Engineering a Minibinder Against Chorismate Mutase

The starting design is a 71-residue minibinder that rests its second and third helices against chorismate mutase from Aliikangiella. Everything said here about binding is estimated from modeled structures, and none of it has been tested by experiment.

Target sequence: MKEPEANNTHSDLDELRKAIDRIDEKLINLLTQRSNCVEKIAEIKCHSKVSIYDSERENKILQAVTENNPTKYQSVDMANIFHAILRAGLNQQLLYRSEHIDD

Starting design: MSENEIILEIMERLVEEADDPETSGEVYDIIWDIATKTGDPELKERLSELLDEVGDKYVKYRREKKAREQQ

The two are predicted to dock like this:
């Protein structure tokens, strides 16, 4: 017996998936903005010959996302997400320096 | 030998043996992962010094590779 509840469940899932797609578009835009800031940081660090790795700054970011975590994710998952974001930023800075040191 | 001393000895050797951009980048990633996760400030400081060293190797080797490809 096919029930209306099953049909409504598929429609409800589709609407939530569309909402997630829209949220993911905003996340990509925010990551784009972040990477533009990191590029400017990489330029400053390259010309000033400052170390790319900044442990105090990284600790501050990781503490901010884990200590007062407002999301439904576990704090360890939030830390893992931001580790990936930070690693991408470090790679971006290393590549920038390899392209521009001595310019 | 303590766990930290073992970690540092291994990482120092990996930095020493890194001789191209791919290897230097991989070693950077390994050292960074340990440095960011450790709660030991002395180990973090020592690993930060290695990150500066292997980062410089990455930059040097990547620039050298690019120069050879342009000849």
């Amino acid at each position: 017996m096919k029930e209306p509840e099953a049909n409504n469940t598929h429609s409800d899932l589709d609407e939530l998936r569309k909402a997630i797609d829209r949220i993911d578009e905003k996340l990509i835009n925010l990551l784009t903005q972040r990477s533009n800031c990191v590029e400017k940081i990489a330029e400053i660090k390259c010309h000033s010959k400052v170390s790319i790795y900044d442990s105090e700054r990284e600790n501050k970011i990781l503490q901010a996302v884990t200590e007062n975590n407002p999301t439904k994710y576990q704090s360890v998952d939030m830390a893992n997400i931001f580790h990936a974001i930070l690693r991408a930023g470090l790679n971006q800075q290393l590549l920038y320096r390899s392209e521009h040191i001595d310019d | 030998m303590s766990e930290n001393e073992i970690i540092l000895e291994i990482m120092e050797r990996l930095v020493e043996e890194a001789d191209d951009p791919e290897t230097s980048g991989e070693v950077y990633d390994i050292i960074w992962d340990i440095a960011t996760k450790t709660g030991d400030p002395e180990l973090k400081e020592r690993l930060s010094e290695l990150l500066d060293e292997v980062g410089d190797k990455y930059v040097k080797y990547r620039r050298e590779k690019k120069a050879r490809e342009q000849q």

On the binder's second helix, Tyr28 lies against target Leu90 and Leu94, Asp29 forms a salt bridge with target Arg87, and Trp32 nestles among target Tyr53, Glu58, His83, Arg87 and Leu90. The third helix runs from the target's Ser51–Tyr53 loop to its Leu94–Ile101 segment. Each trial changes the parent sequence, meaning the best binder so far.

With Glu3Val/Tyr58Trp, the binder is predicted to bind the target much as before. Position 3, on the first helix, makes no lasting contact in either form. On the third helix, Trp58 covers target Leu94 and Leu95 just as tyrosine does, suggesting that a larger ring adds little. The parent stays.

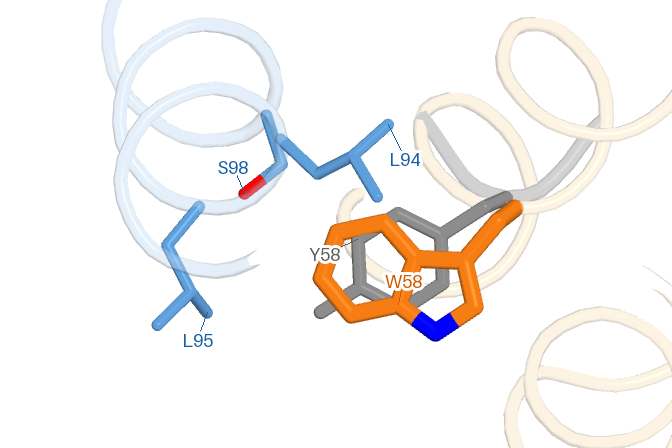
Tyr58Trp beside target Leu94, Leu95 and Ser98, with the old side chain gray, the new one orange and target residues blue. Only one of the repeated predictions is pictured each time, with dashes for its possible hydrogen bonds; a bond that most other predictions lack is treated as absent in the text.

Incorporating Lys37Leu/Arg62Ile is expected to reduce affinity. In the parent, Lys37 on the second helix only grazes target His83, whereas Arg62 on the third lies against target Leu95, hydrogen-bonds to Ser98 and pairs with Glu99. Isoleucine cannot supply those polar interactions, a plausible cause, although the variant cannot be placed reliably and both changes are dropped.

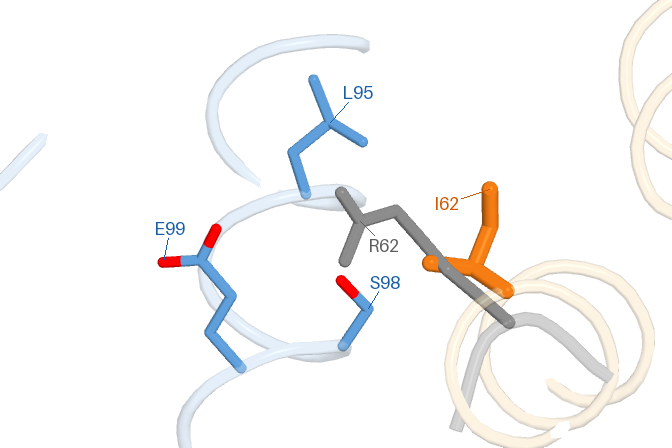
Arg62Ile near target Leu95, Ser98 and Glu99.

Thr36Ser/Arg63Asp signals a possible loss of affinity in the model and is set aside. The parent's Thr36 touches target His83, and its Arg63 hydrogen-bonds to the backbone of target Ser98 and Ile101. Aspartate is short and cannot donate such bonds, but without a dependable model of the complex the blame remains unassigned.

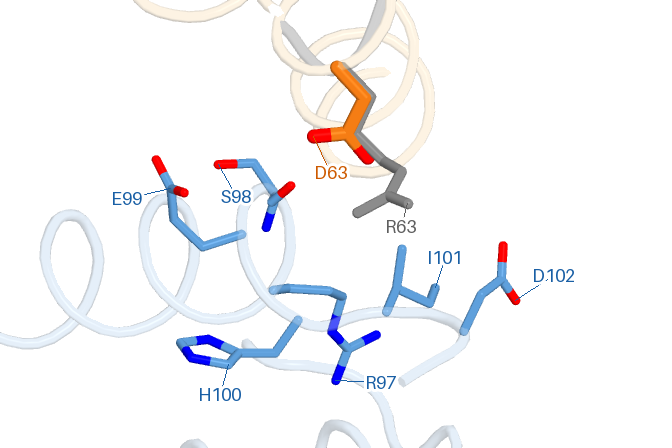
Arg63Asp, overlaid on the parent's pose, near target Arg97 through Asp102.

One would expect the Ala35Gly/Arg62His variant to bind more weakly than the parent sequence, which is retained. Its placement is uncertain. Glycine removes the methyl group that meets target Tyr53 and may loosen the second helix, while histidine, shorter than arginine and mostly neutral, probably forfeits the salt bridge to target Glu99.

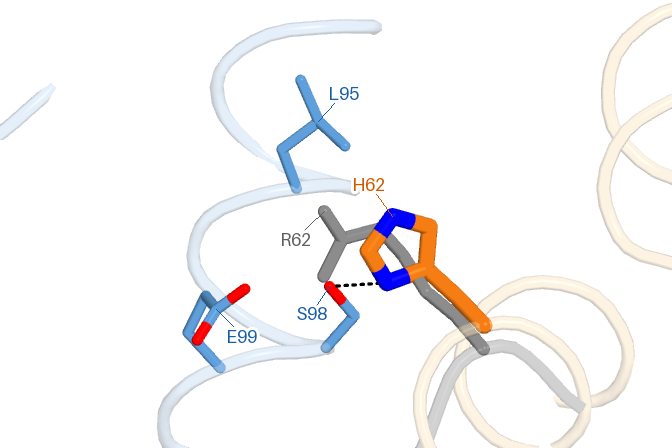
Arg62His near target Leu95, Ser98 and Glu99.

Against the target, Ala35Glu/Thr36Ile/Tyr58Thr is predicted to perform worse than the parent. No convincing pose emerges, and the changes are discarded. Glutamate brings charge and bulk to the contact with target Tyr53, isoleucine removes a hydroxyl near target His83, and threonine leaves no ring for target Leu94 and Leu95. Any of these could be responsible.

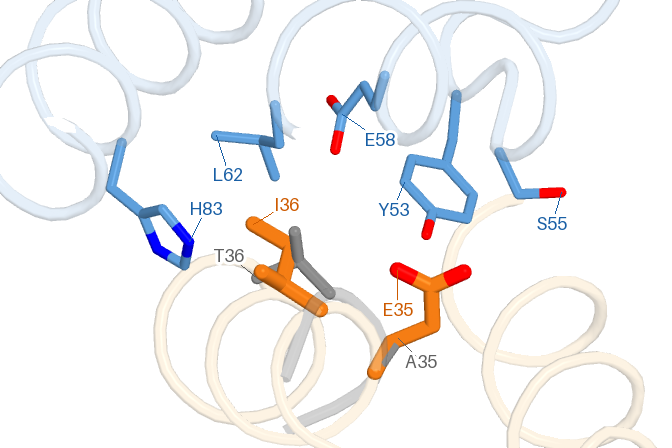
Thr36Ile and Ala35Glu, overlaid on the parent's pose, near target Tyr53, Glu58 and His83.

Given Asp52Asn, the binder is expected to bind about as readily as before. Asp52, on the third helix, hydrogen-bonds to target Ser51, while asparagine, whose amide can donate, bonds instead to the backbone of target Ile52 and Tyr53. Other contacts come and go, perhaps canceling out, and the parent is kept.

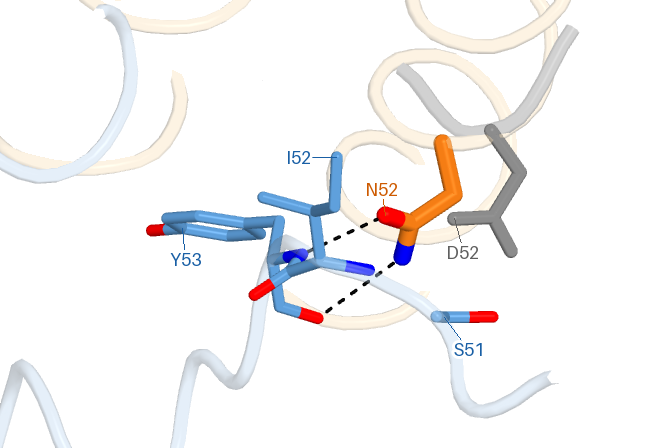
Asp52Asn beside target Ser51, Ile52 and Tyr53.

Introducing Asp29Phe is predicted to boost affinity greatly. Aspartate engages only target Arg87, whereas phenylalanine spreads across Arg87, Leu90, Asn91 and Leu94. Burying this largely nonpolar surface appears to be worth much more than an exposed salt bridge, even though binder Thr36 slips from target His83. The variant becomes the parent.

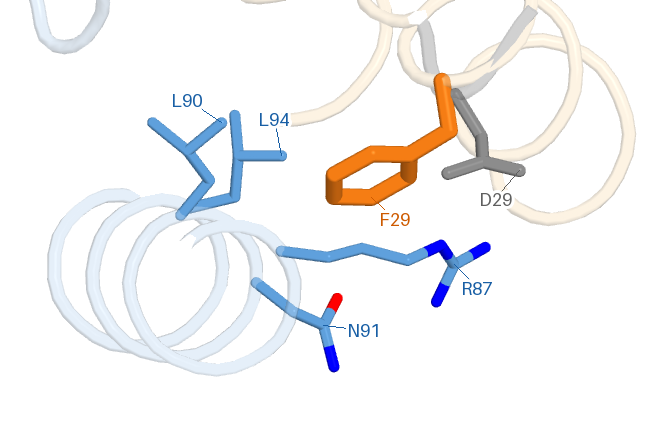
Asp29Phe among target Arg87, Leu90, Asn91 and Leu94.

Lys37Arg/Pro41Lys/Ser48Ala points to a gain in predicted affinity and is carried forward. Arg37 settles against target His83, which lysine only brushes, and binder Thr36 gains a hydrogen bond to target Glu58. On the third helix, Ala48 keeps serine's contact with target Tyr53, and position 41 stays clear of the interface. Arginine's broad guanidinium group may help, but the three changes share the credit.

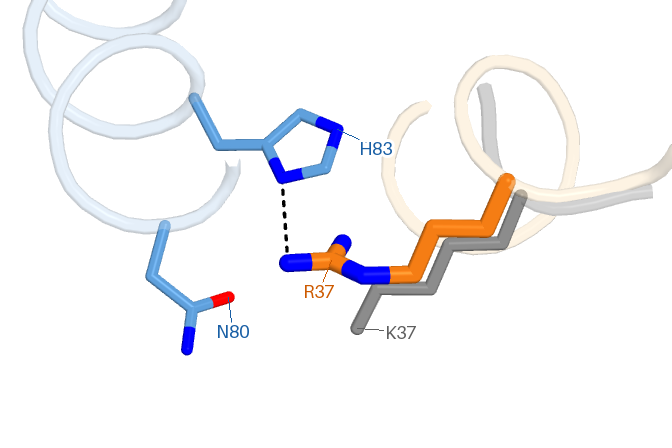
Lys37Arg near target Asn80 and His83.

One would expect Phe29Val/Arg37Tyr/Arg63Asp to bind far more weakly than the parent sequence. The model finds no trustworthy placement. Valine is probably too small to span the patch from target Arg87 to Leu94, tyrosine replaces the arginine on target His83, and aspartate again removes the donor to the target's backbone. None is adopted.

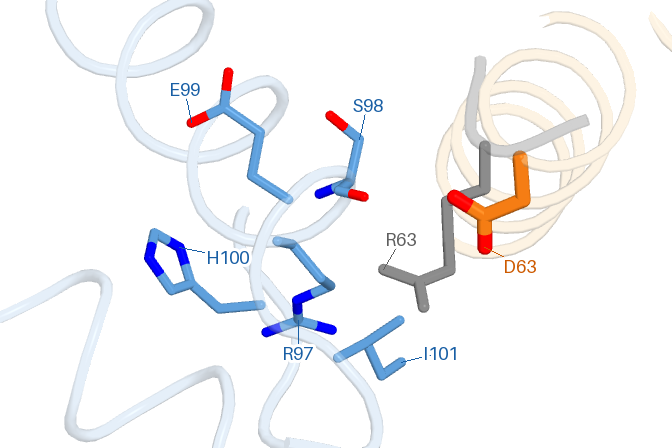
Arg63Asp, overlaid on the parent's pose, near target Arg97 through Ile101.

The Gln70Asn variant performs on par with the parent in predicted binding. Neither amide, at the end of the third helix, holds any steady contact with the target, so shortening it would be expected to matter little. The parent stands.

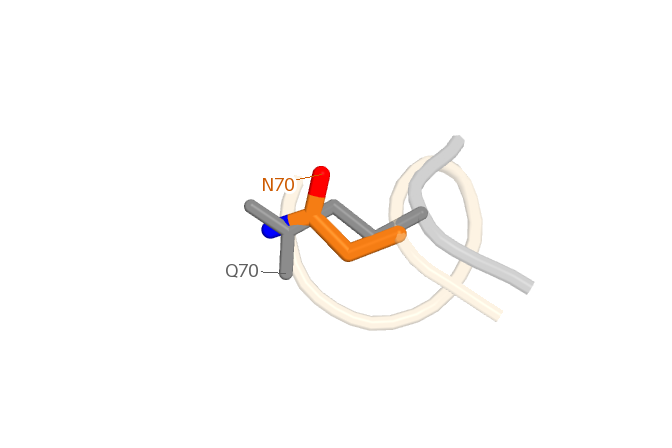
Gln70Asn, with no target residue close enough to be drawn.

With Phe29Asp/Arg37Lys, the binder is predicted to bind far less readily, and the pair is rejected. Both positions revert to their starting residues. Asp29 merely skims target Arg87, Lys37 scarcely reaches target His83, and binder Thr36 loses its bond to target Glu58. Uncovering the nonpolar patch probably accounts for much of the loss.

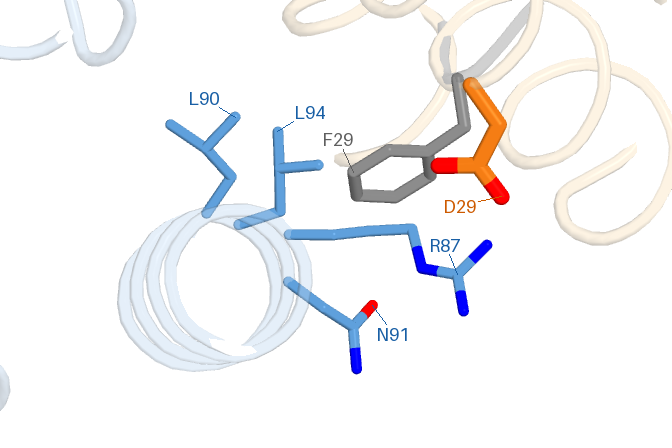
Phe29Asp among target Arg87, Leu90, Asn91 and Leu94.

Incorporating Tyr28Phe/Arg37His/Arg63Met is expected to lower affinity, so the parent remains. Phe28 adds target Leu90 to its contact with Leu94, and His37 still meets target His83. Met63 lies against target Ser98 and Ile101 but loses arginine's bonds to their backbone, which suggests, without proving, that contact alone is insufficient there.

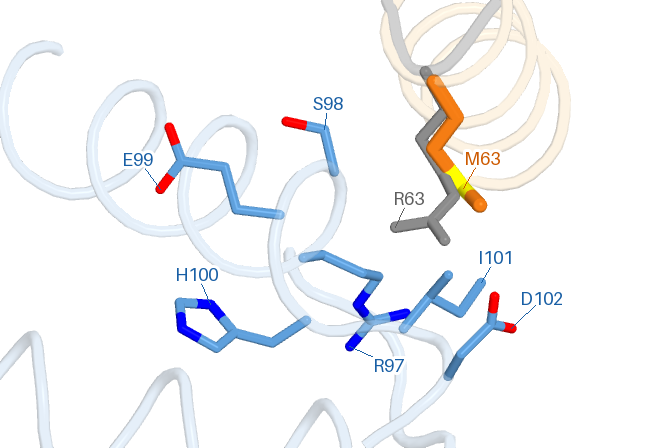
Arg63Met near target Arg97 through Asp102.

Gly25Leu/Phe29Asp/Arg37Lys indicates a possible drop in computed affinity and is not kept. Asp29 and Lys37 again make only glancing contacts. Leu25, a helical turn before position 29, lightly touches target Asn91 and Leu94, where glycine has no steady contact. The decline is milder than with the two reversions alone, so leucine may partly cover the vacated surface.

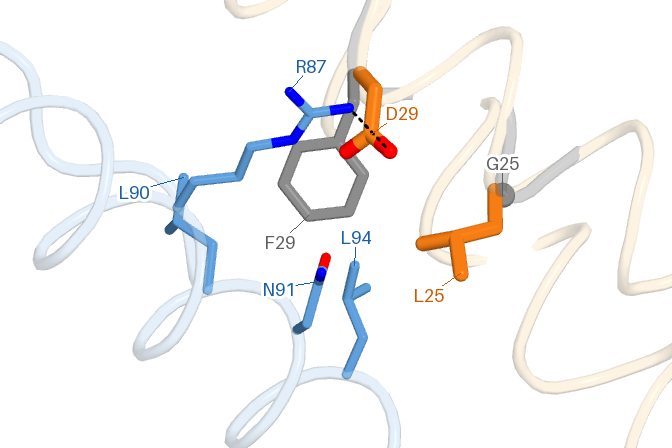
Phe29Asp and Gly25Leu near target Arg87, Leu90, Asn91 and Leu94.

One would expect Thr36Ser/Tyr58Phe to bind more tightly than the parent sequence, which it replaces. Ser36 gives up threonine's bond to target Glu58 and only grazes its neighbors. Phe58 covers target Leu94 and Leu95, where this parent's tyrosine engages Leu94 alone. A wholly nonpolar ring plausibly suits the leucines, although neither change is tested by itself.

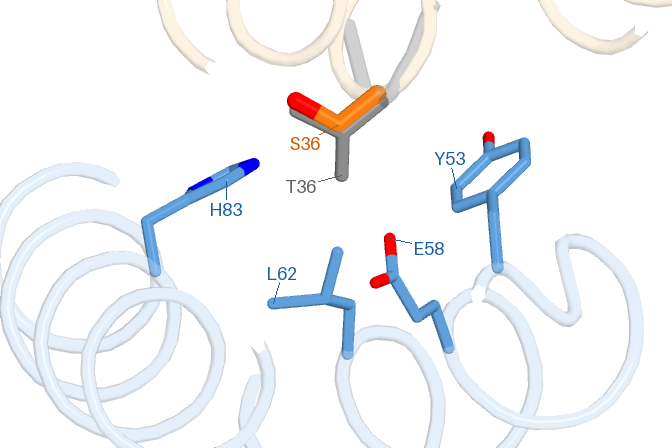
Thr36Ser near target Tyr53, Glu58, Leu62 and His83.

Gly55Ala/Arg63Lys fares worse than the parent in predicted binding and is dropped. Position 55, on the third helix, brushes target Leu94 either way. Lys63 retains the positive charge and touches target Ser98, but loses target Ile101 and the backbone hydrogen bonds. Arginine's reach and multiple donors may therefore matter more than its charge.

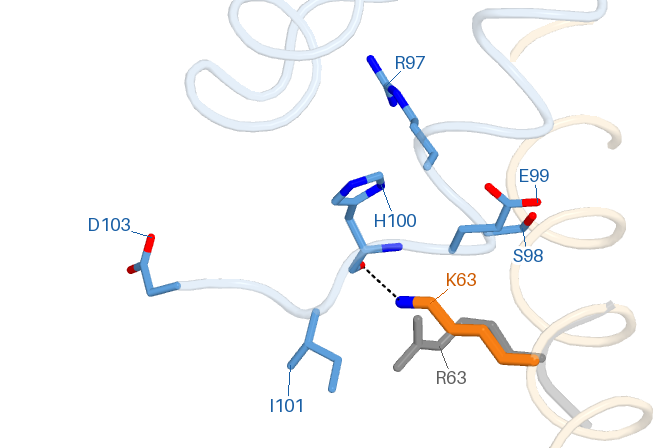
Arg63Lys near target Arg97 through Ile101 and Asp103.

Carrying Phe29Asp/Trp32Tyr, the binder is predicted to bind much less readily. Asp29 restores the salt bridge with target Arg87 but abandons Leu90, Asn91 and Leu94. Tyr32 keeps tryptophan's hydrogen bond to target Glu58 yet no longer reaches His83. The ion pair seems a poor substitute for the lost aromatic surface, and the parent is unchanged.

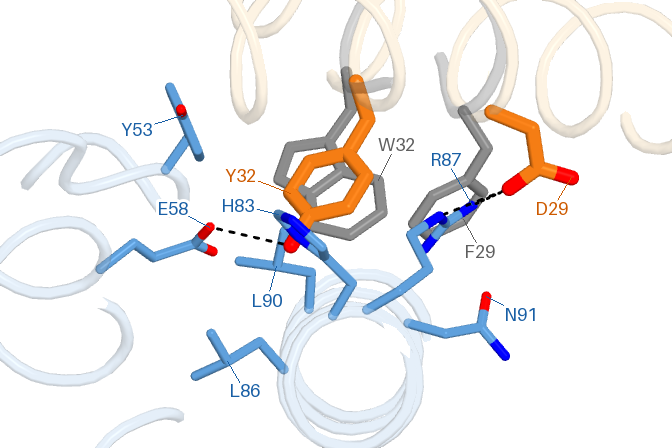
Trp32Tyr and Phe29Asp near target Tyr53, Glu58, His83, Arg87 and Leu90.

Introducing Phe29Tyr/Phe58His/Val59Arg is expected to reduce affinity sharply, and the variant is rejected. It adds polarity to both rings that cover the target's leucines and places a positive charge where Val59 meets target Arg97 and Ser98. Poorer burial or repulsion could be at work, but the pose is too uncertain to tell.

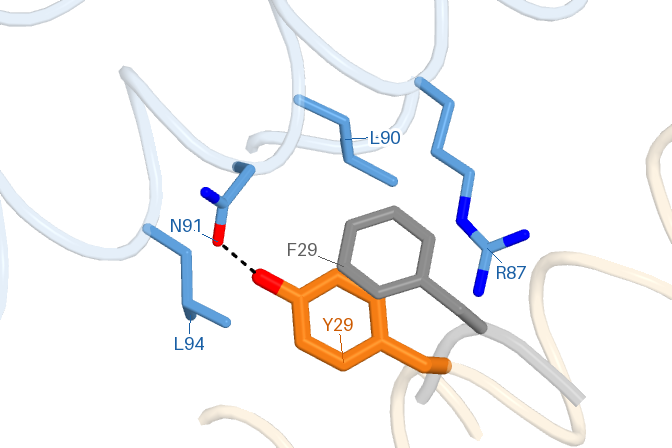
Phe29Tyr among target Arg87, Leu90, Asn91 and Leu94.

The best design overall carries Asp29Phe/Thr36Ser/Lys37Arg/Pro41Lys/Ser48Ala/Tyr58Phe. Its interface is modeled with confidence, and its predicted binding is far better than that of the starting design.

Final design: MSENEIILEIMERLVEEADDPETSGEVYFIIWDIASRTGDKELKERLAELLDEVGDKFVKYRREKKAREQQ

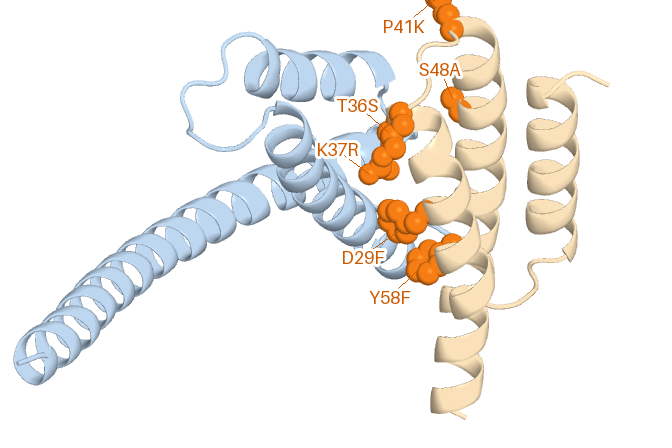
The final complex, with the target pale blue, the binder pale orange and side chains that differ from the start as orange spheres.

The predictions favor a binder that covers target Leu90, Leu94 and Leu95 with aromatic rings. Phenylalanine at binder position 29 has the clearest support, flanked by Tyr28 and Phe58, while Trp32 bridges to target Tyr53, Glu58 and His83. Binder Ala48 and Leu51 give target Tyr53 nonpolar neighbors, and aspartate or asparagine at position 52 can hydrogen-bond to that loop.

Around this core, the models favor arginine at binder position 37 against target His83, at 62 for target Ser98 and Glu99, and at 63 for the backbone of target Ser98 and Ile101, though that evidence comes from combined changes. They argue against trading Phe29 for a salt bridge and, more tentatively, against small or more polar residues over the leucines or the removal of the arginines' hydrogen-bond donors.